# Sequence edits in a minibinder against VapC9

The target was the archaeal protein VapC9.

Target sequence: MQTVVLDTNALLMPFEIKMNLDLELKGLLGDFRCVVPGPLIGELKHLDHKYAKAALQLARKYDIVQTTRSGDDAVIDVAIATNGYILTNDKKLRVAARKQQIPLIFLRSSTHLILEPAD

Starting minibinder sequence: SPMLEFLLRVSIKNNQFFKNSFRYARAQGIDKRIQRFFKRNTRFFRHLTRFLIRKLEEEEAANQ

Modelled complex:
């Protein structure tokens, strides 16, 4: 069972590009579970975005993992704690994840997800 | 580069194939030499995938 940690842009992405996230992740990983860092729930509740409510509903269907830090730090902390992948399209977070040897999933060419394994 | 994109797709597919093959072989108790072959190929395509992603990112940065 592989764990996938979602950040805010990852939760918005399925609605922005009309992607079936679970189907794409099944194809990449087989058996998987998605988790959302707890602080992102509050972020989504206050986010001024067309799909914020849809992303929040999606996030609440997944496992919520509480952590003390916020933002990118929360995503990294949860990925380390769960030994999971980070799914994000934020280039800054991808660089930070690579430095921590965390495997990645991200959108390529605005059309499909790719998997970048860690060492 | 279309060549790098193609190689990346192939490398990702091979990494997943050998990783799944290793997991299956380990779970079924298949010969240790076969398990080691799958594990070594998983490792090879992991490194190749990471290398190709870096090259594509460098290519994109150079075109900005």
């Amino acid at each position: 069972m592989q764990t996938v940690v979602l950040d805010t842009n990852a939760l918005l992405m399925p609605f922005e590009i009309k992607m079936n996230l679970d189907l794409e992740l099944k194809g990449l990983l087989g058996d998987f579970r998605c988790v959302v860092p707890g602080p992102l729930i509050g972020e989504l509740k206050h986010l001024d975005h067309k799909y914020a409510k849809a992303a929040l509903q999606l996030a609440r269907k997944y496992d919520i993992v509480q952590t003390t830090r916020s933002g990118d730090d929360a995503v990294i902390d949860v990925a380390i704690a769960t030994n999971g992948y980070i799914l994000t399209n934020d280039k800054k977070l991808r660089v930070a994840a690579r430095k921590q040897q965390i495997p990645l999933i991200f959108l390529r060419s605005s059309t499909h997800l790719i998997l970048e394994p860690a060492d | 580069s279309p060549m790098l994109e193609f190689l990346l797709r192939v490398s990702i597919k091979n990494n997943q194939f050998f990783k799944n093959s290793f997991r299956y072989a380990r779970a079924q108790g298949i010969d240790k030499r076969i398990q080691r072959f799958f594990k070594r190929n998983t490792r090879f395509f992991r490194h190749l995938t990471r290398f190709l992603i870096r090259k594509l990112e460098e290519e994109e940065a150079a075109n900005q």

All structures and outcomes here were computed rather than measured, with each edit's effect inferred from how a structure prediction model rated the interface.

Trial 1. Ile53Arg changed a residue in the binder's second helix that had rested against the target's Ile114 and Glu116. Basically, the edit pushed predicted binding sharply downward, and the starting sequence remained the working design. The model could not place the variant reliably, but a long, charged side chain was probably a poor partner for the nonpolar Ile114.

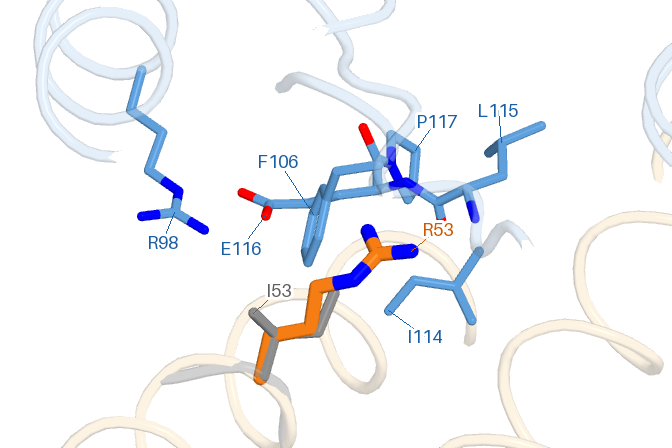
Ile53Arg laid onto the earlier pose, with the old side chain in gray, the new one in orange, and target residues including Ile114 and Glu116 in blue. In every panel, a dashed line is a polar contact in that particular model; a bond that most other predictions lack is treated as absent in the text.

Trial 2. Arg50Val, also in helix 2, replaced an arginine that had hydrogen-bonded to the backbone of the target's Pro117. The likely effect was weaker predicted binding, so the edit was dropped. No dependable arrangement of the complex emerged. Valine's short side chain cannot donate a hydrogen bond, which may account for the loss.

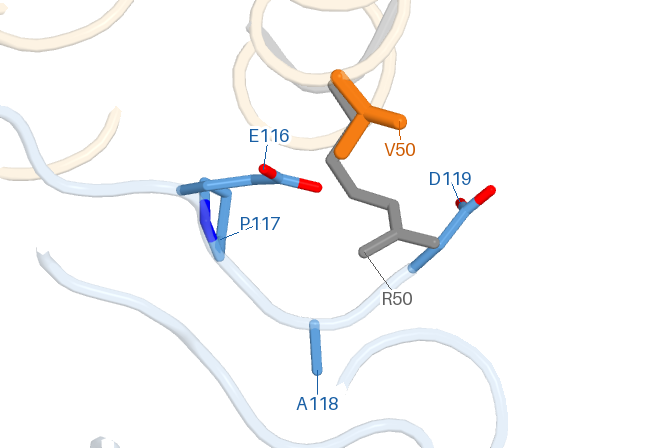
Arg50Val beside target residues Glu116, Pro117, Ala118 and Asp119.

Trial 3. Glu60His altered a position late in helix 2, where the glutamate had formed a salt bridge with the target's Arg108. In this model, the edit appeared to leave the binder far worse at binding the target, and it was not kept. The new contacts were uncertain, but a mostly neutral histidine presumably could not stand in for a negative charge facing arginine.

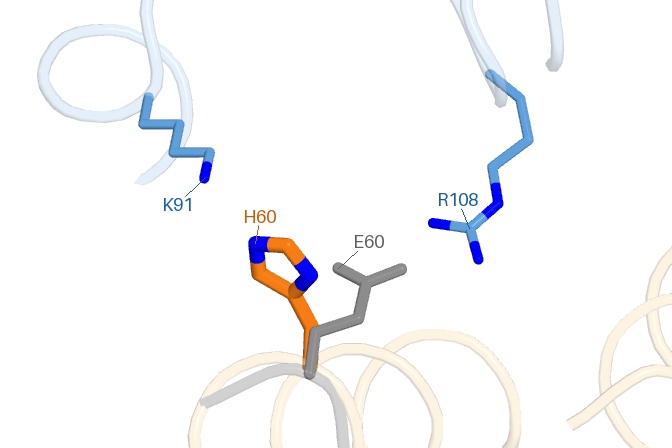
Glu60His superimposed on the earlier pose, with target residues Lys91 and Arg108.

Trial 4. Leu8Glu put an acid into helix 1, where the leucine had only grazed the target's Ile114. With this edit made, the binder was expected to bind far worse, and Leu8 stayed. The model found no convincing way to seat the variant. Although the original contact was light, bringing a charge up to a nonpolar surface can be costly, because it sheds water without gaining a partner.

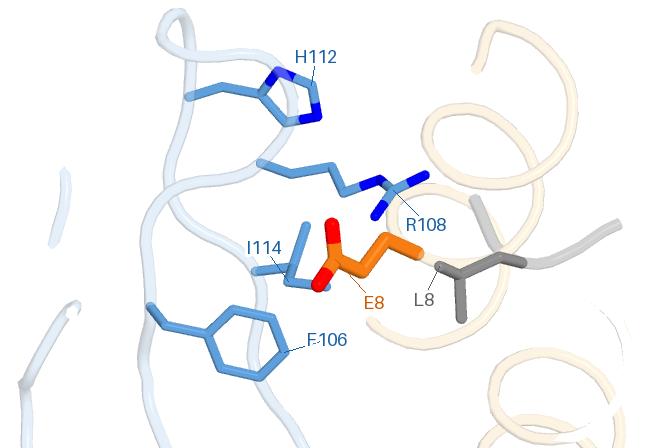
Leu8Glu laid onto the earlier pose, near target residues Phe106, Arg108, His112 and Ile114.

Trial 5. Gln16Val replaced a helix 1 glutamine that had hydrogen-bonded to the backbone of the target's Leu28. According to the prediction, it made the binder better at holding the target, and it entered the working design. The valine packed against Leu28, while the binder's Arg50 picked up a contact with the target's Asp119. A compact nonpolar group probably suited this leucine-rich patch better than a flexible amide, whose hydrogen bond had to compete with water.

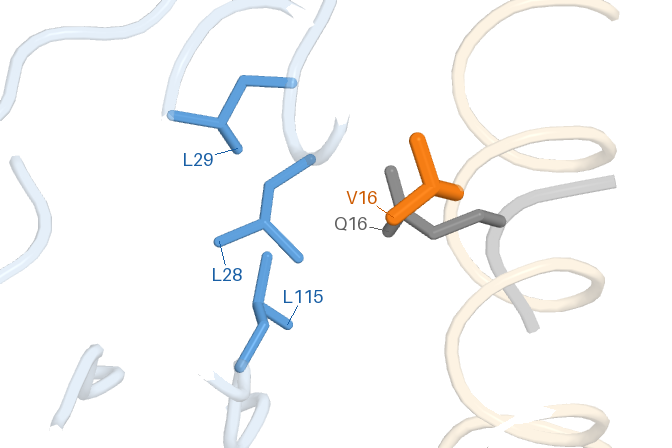
Gln16Val with target residues Leu28, Leu29 and Leu115.

Trial 6. Thr49Phe placed an aromatic ring in helix 2, where the threonine had sat against the target's Pro117. The change seemed to hurt predicted binding badly and was discarded. There was no trustworthy structure to inspect, though one plausible reading was that the ring needed more room than the space beside Pro117 offered.

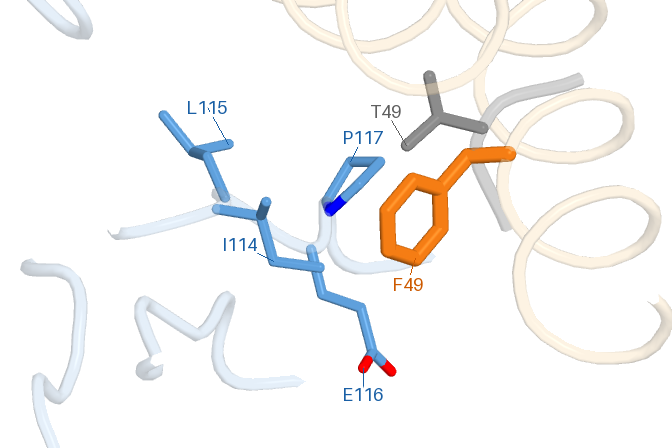
Thr49Phe alongside the target stretch from Ile114 to Pro117.

Trial 7. Thr49Met exchanged the same threonine, lying against the target's Pro117, for a longer, flexible side chain. Basically, this drove modelled binding steeply downward, and Thr49 was retained. The methionine still touched Pro117 and also reached the target's Leu115, so the contacts alone did not explain the result. As with phenylalanine, extra bulk may have disturbed how the helix settled.

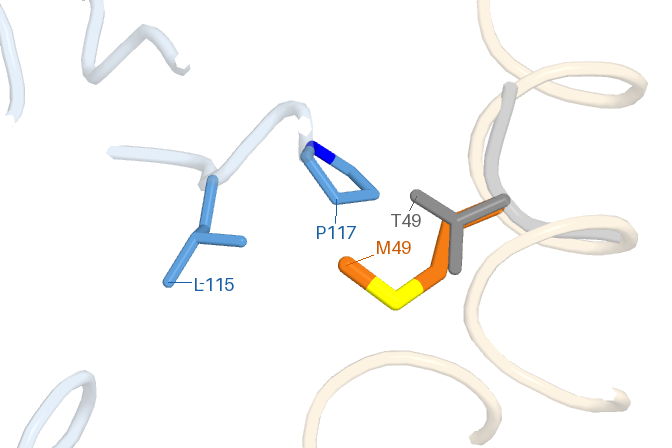
Thr49Met with target residues Leu115 and Pro117.

Trial 8. Arg50Tyr replaced an arginine that, in the working design, formed a salt bridge with the target's Glu116, hydrogen-bonded to the Pro117 backbone and lay along Pro117, Ala118 and Asp119. The likely effect, as computed, was much weaker binding, and the arginine stayed. Tyrosine only packed against Glu116. Elsewhere, the binder's Arg23 gained a hydrogen bond to the target's Gln2, and the binder's Arg54 paired with target Glu116 while approaching the like-charged target Arg98. These shifts apparently could not replace arginine's hold on the target's acidic tail.

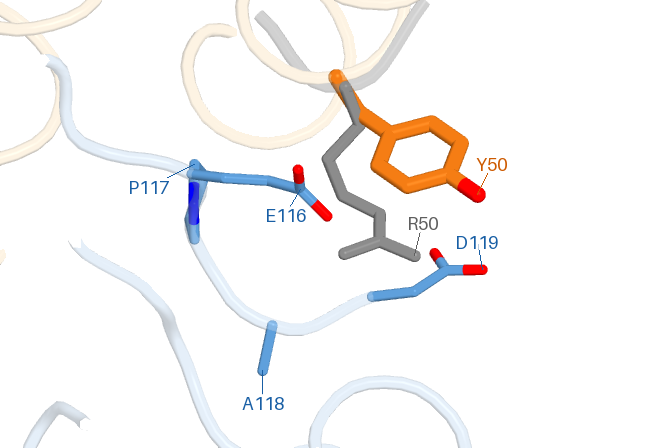
Arg50Tyr beside the target segment from Glu116 to Asp119.

Trial 9. Glu60Asp shortened the binder acid that had paired with the target's Arg108 by one carbon. In this model, the edit appeared to leave the binder better at binding, and it joined Gln16Val in the working design. Aspartate kept the salt bridge, the binder's Arg23 gained a hydrogen bond to target Gln2, and the binder's Arg46 came against target Asp119. The shorter side chain may have supplied the same charge with less flexibility to lose, or let the helices settle a little differently.

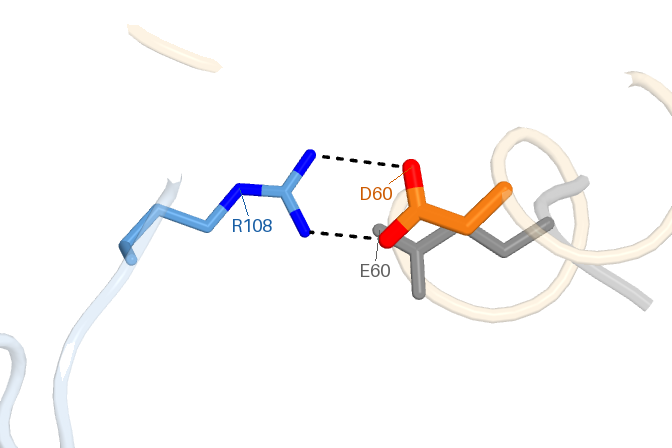
Glu60Asp with the target's Arg108.

Trial 10. Arg50Glu reversed the charge of a residue that now had salt bridges to the target's Glu116 and Asp119, along with its hydrogen bond to the Pro117 backbone. With this edit made, the binder was predicted to bind worse, so it was set aside. The glutamate merely brushed Pro117, and the binder's Glu57 lost its salt bridge to target Arg98. New contacts from binder Glu5 to target Arg108 and from binder Lys13 to the backbone of target Gly27 did not make up the difference. An acid was probably unwelcome beside two target acids.

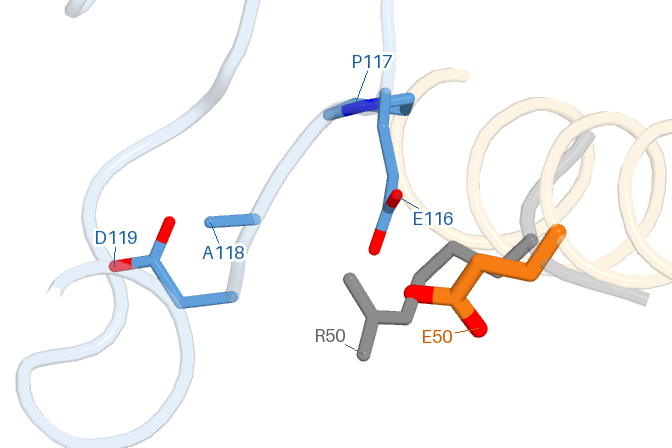
Arg50Glu near target residues Glu116, Pro117, Ala118 and Asp119.

Trial 11. Lys19Leu replaced a helix 1 lysine that had hydrogen-bonded to the target's Tyr85. According to the prediction, the binder was about as good at holding the target as before, and the working design kept its lysine. Leucine made only glancing contact with the target's Gln2 and Tyr85, suggesting that the hydrogen bond had contributed little overall.

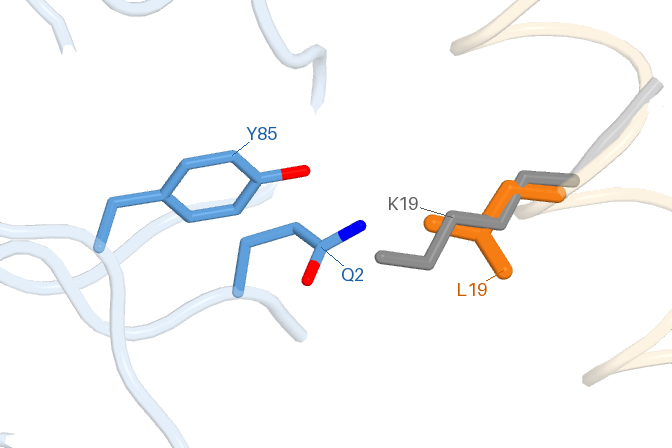
Lys19Leu with target residues Gln2 and Tyr85.

Trial 12. Ile53Tyr put an aromatic side chain where the isoleucine had packed against the target's Ile114 and Glu116. The change seemed to do severe harm to predicted binding and was not carried forward. The variant's placement was too uncertain to read contacts from. Taken with Ile53Arg, this suggested a site that preferred a compact nonpolar residue to a larger one with a polar tip.

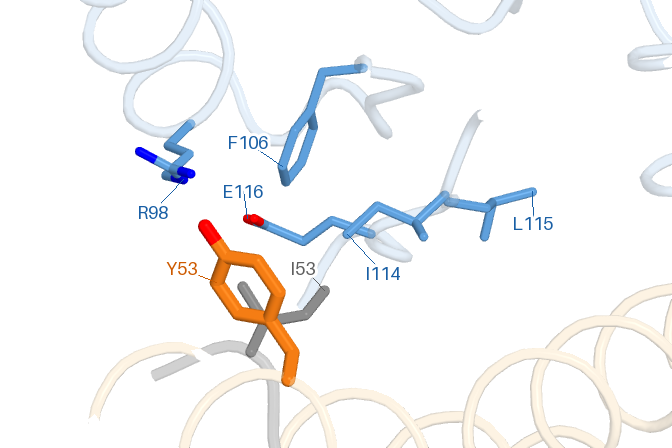
Ile53Tyr among target residues Arg98, Phe106, Ile114, Leu115 and Glu116.

Trial 13. Glu57Pro changed a helix 2 glutamate that had formed a salt bridge with the target's Arg98 while lying near the like-charged target Glu116. Basically, the edit pushed computed binding downward, and Glu57 stayed. The proline's backbone hydrogen-bonded to target Arg108, but the binder's Arg46, Ile53 and Asp60 lost their respective contacts with the target's Asp119, Ile114 and Arg108. Proline lacks the backbone hydrogen that a helix relies on, so losses spread along this helix suggested that it had bent or shifted.

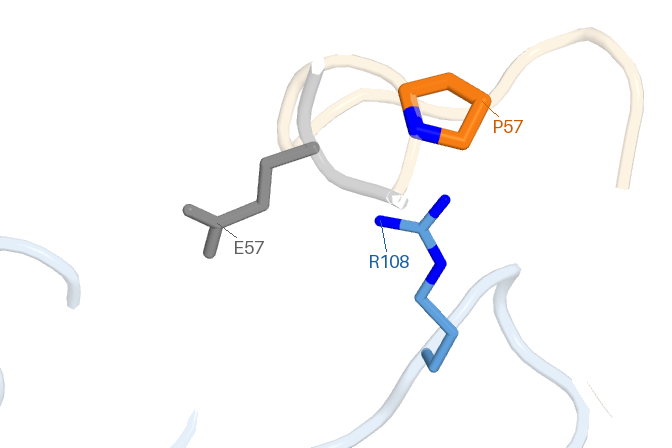
Glu57Pro with the target's Arg108, the old binder laid onto the new pose.

Trial 14. Thr49Trp introduced the largest side chain at the threonine that had rested on the target's Pro117. The likely effect was far weaker predicted binding, and the working design was unchanged. Tryptophan packed against the target's Leu115 and Pro117 and hydrogen-bonded to the Leu115 backbone, while binder Ile53 reached target Phe106. However, the binder's Leu8 and Ile12 both came away from target Ile114, and Ile12 also left Leu115. The ring seemed to have gained local contacts by wedging helix 1 off the target.

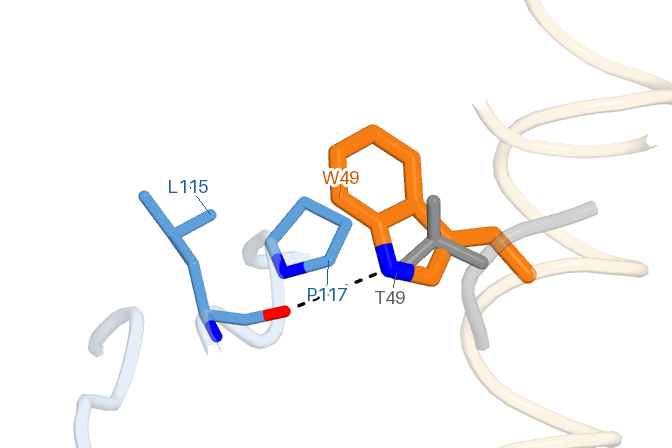
Thr49Trp beside target residues Leu115 and Pro117.

Trial 15. Gln28Lys added a positive charge at a helix 1 position that had no consistent contact with the target. In this model, the edit appeared to leave the binder hardly better or worse at binding, and it was not adopted. The lysine found no lasting partner either, presumably because the position lay outside the interface.

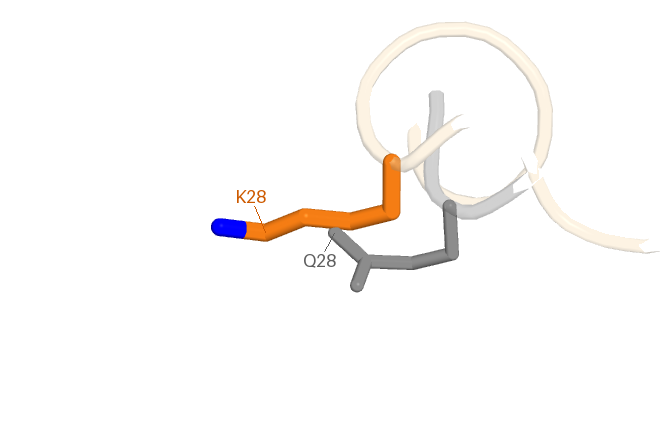
Gln28Lys on the binder, with no target residue near enough to be drawn.

Trial 16. Leu8Phe enlarged a helix 1 leucine that by now packed against the target's Ile114. With this edit made, the binder was expected to bind much worse, so the leucine was retained. The model did not settle on a reliable complex. Since both glutamate and phenylalanine had fared badly here, the position probably depended on leucine's shape as well as its nonpolar character.

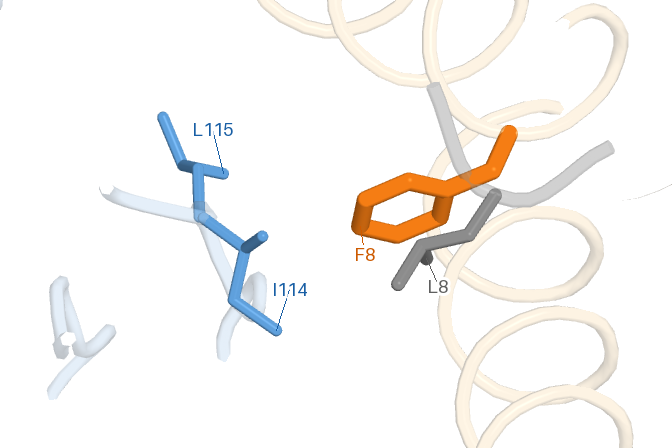
Leu8Phe with target residues Ile114 and Leu115.

Trial 17. Glu5Gln neutralized an acid early in helix 1 that had formed a salt bridge with the target's Arg108. According to the prediction, it made the binder far worse at holding the target, and it was dropped. Glutamine scarcely reached Arg108. The binder's Glu57 also lost its pairing with target Arg98, although binder Lys13 gained a hydrogen bond to the backbone of target Gly27. Because glutamine and glutamate are nearly the same size, the missing charge was the most likely cause.

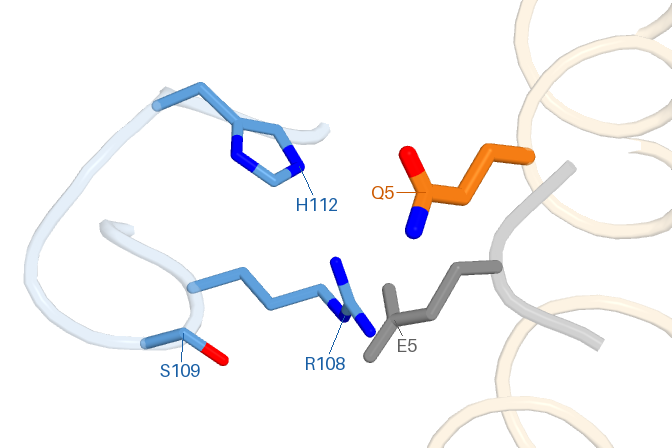
Glu5Gln near target residues Arg108, Ser109 and His112.

Trial 18. Asn15His replaced a helix 1 asparagine that had leaned on the target's Pro117. The change seemed to help predicted binding and was taken into the working design. Histidine packed against the same proline, and binder Arg50 regained contact with target Ala118, while the binder's Arg23 and Arg46 let go of target Gln2 and Asp119, respectively. The contacts offered no clear explanation, though a flat histidine ring may have fitted against proline better than an amide did.

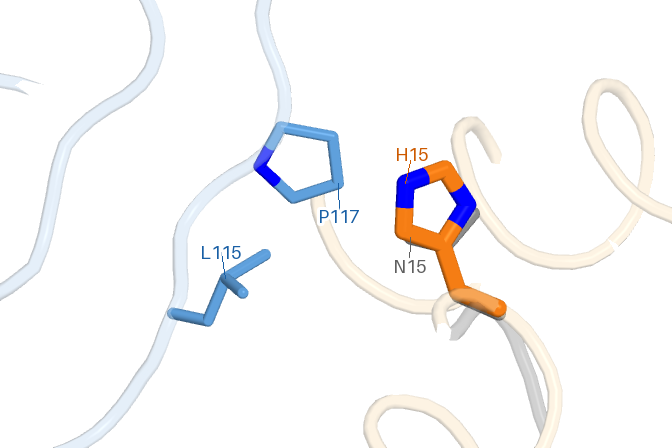
Asn15His with target residues Leu115 and Pro117.

The best design of the series carried Asn15His, Gln16Val and Glu60Asp. It was predicted to bind far better than the starting sequence, and its interface was modelled with confidence.

Final minibinder sequence: SPMLEFLLRVSIKNHVFFKNSFRYARAQGIDKRIQRFFKRNTRFFRHLTRFLIRKLEEEDAANQ

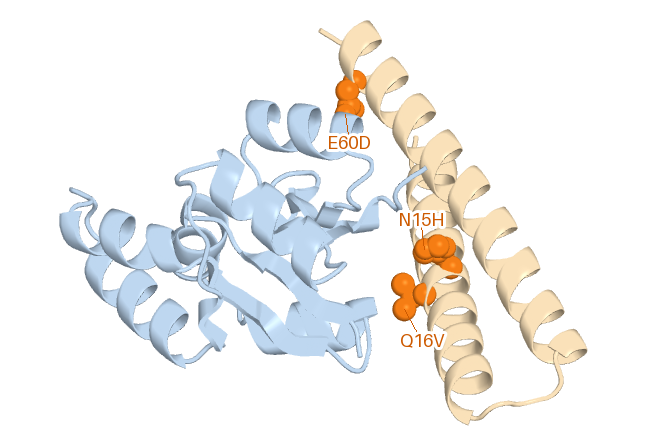
The whole final complex, with the target in pale blue, the binder in pale orange, and the side chains that differ from the start as orange spheres.

Overall, the predictions favored a binder that laid modestly sized side chains from both helices along the target's Ile114 to Pro117. The binder's Leu8, Ile12 and Ile53 covered Ile114, while its Thr49 and His15 met Pro117, although Ile12 was never varied. At binder position 16, beside the target's Leu28 and Leu29, a small nonpolar valine was preferred to glutamine.

Around that core, the model favored complementary charges: acids at binder positions 5 and 60 facing the target's Arg108, with aspartate preferred at 60, and arginine at 50 to engage the target's Glu116 and the Pro117 backbone. Binder positions 19 and 28 each tolerated the one substitution tried. The predictions argued against charged or aromatic residues at 8 and 53, loss of the charges at 5, 50 and 60, proline at 57, and large side chains at 49, even when they made extra contacts of their own.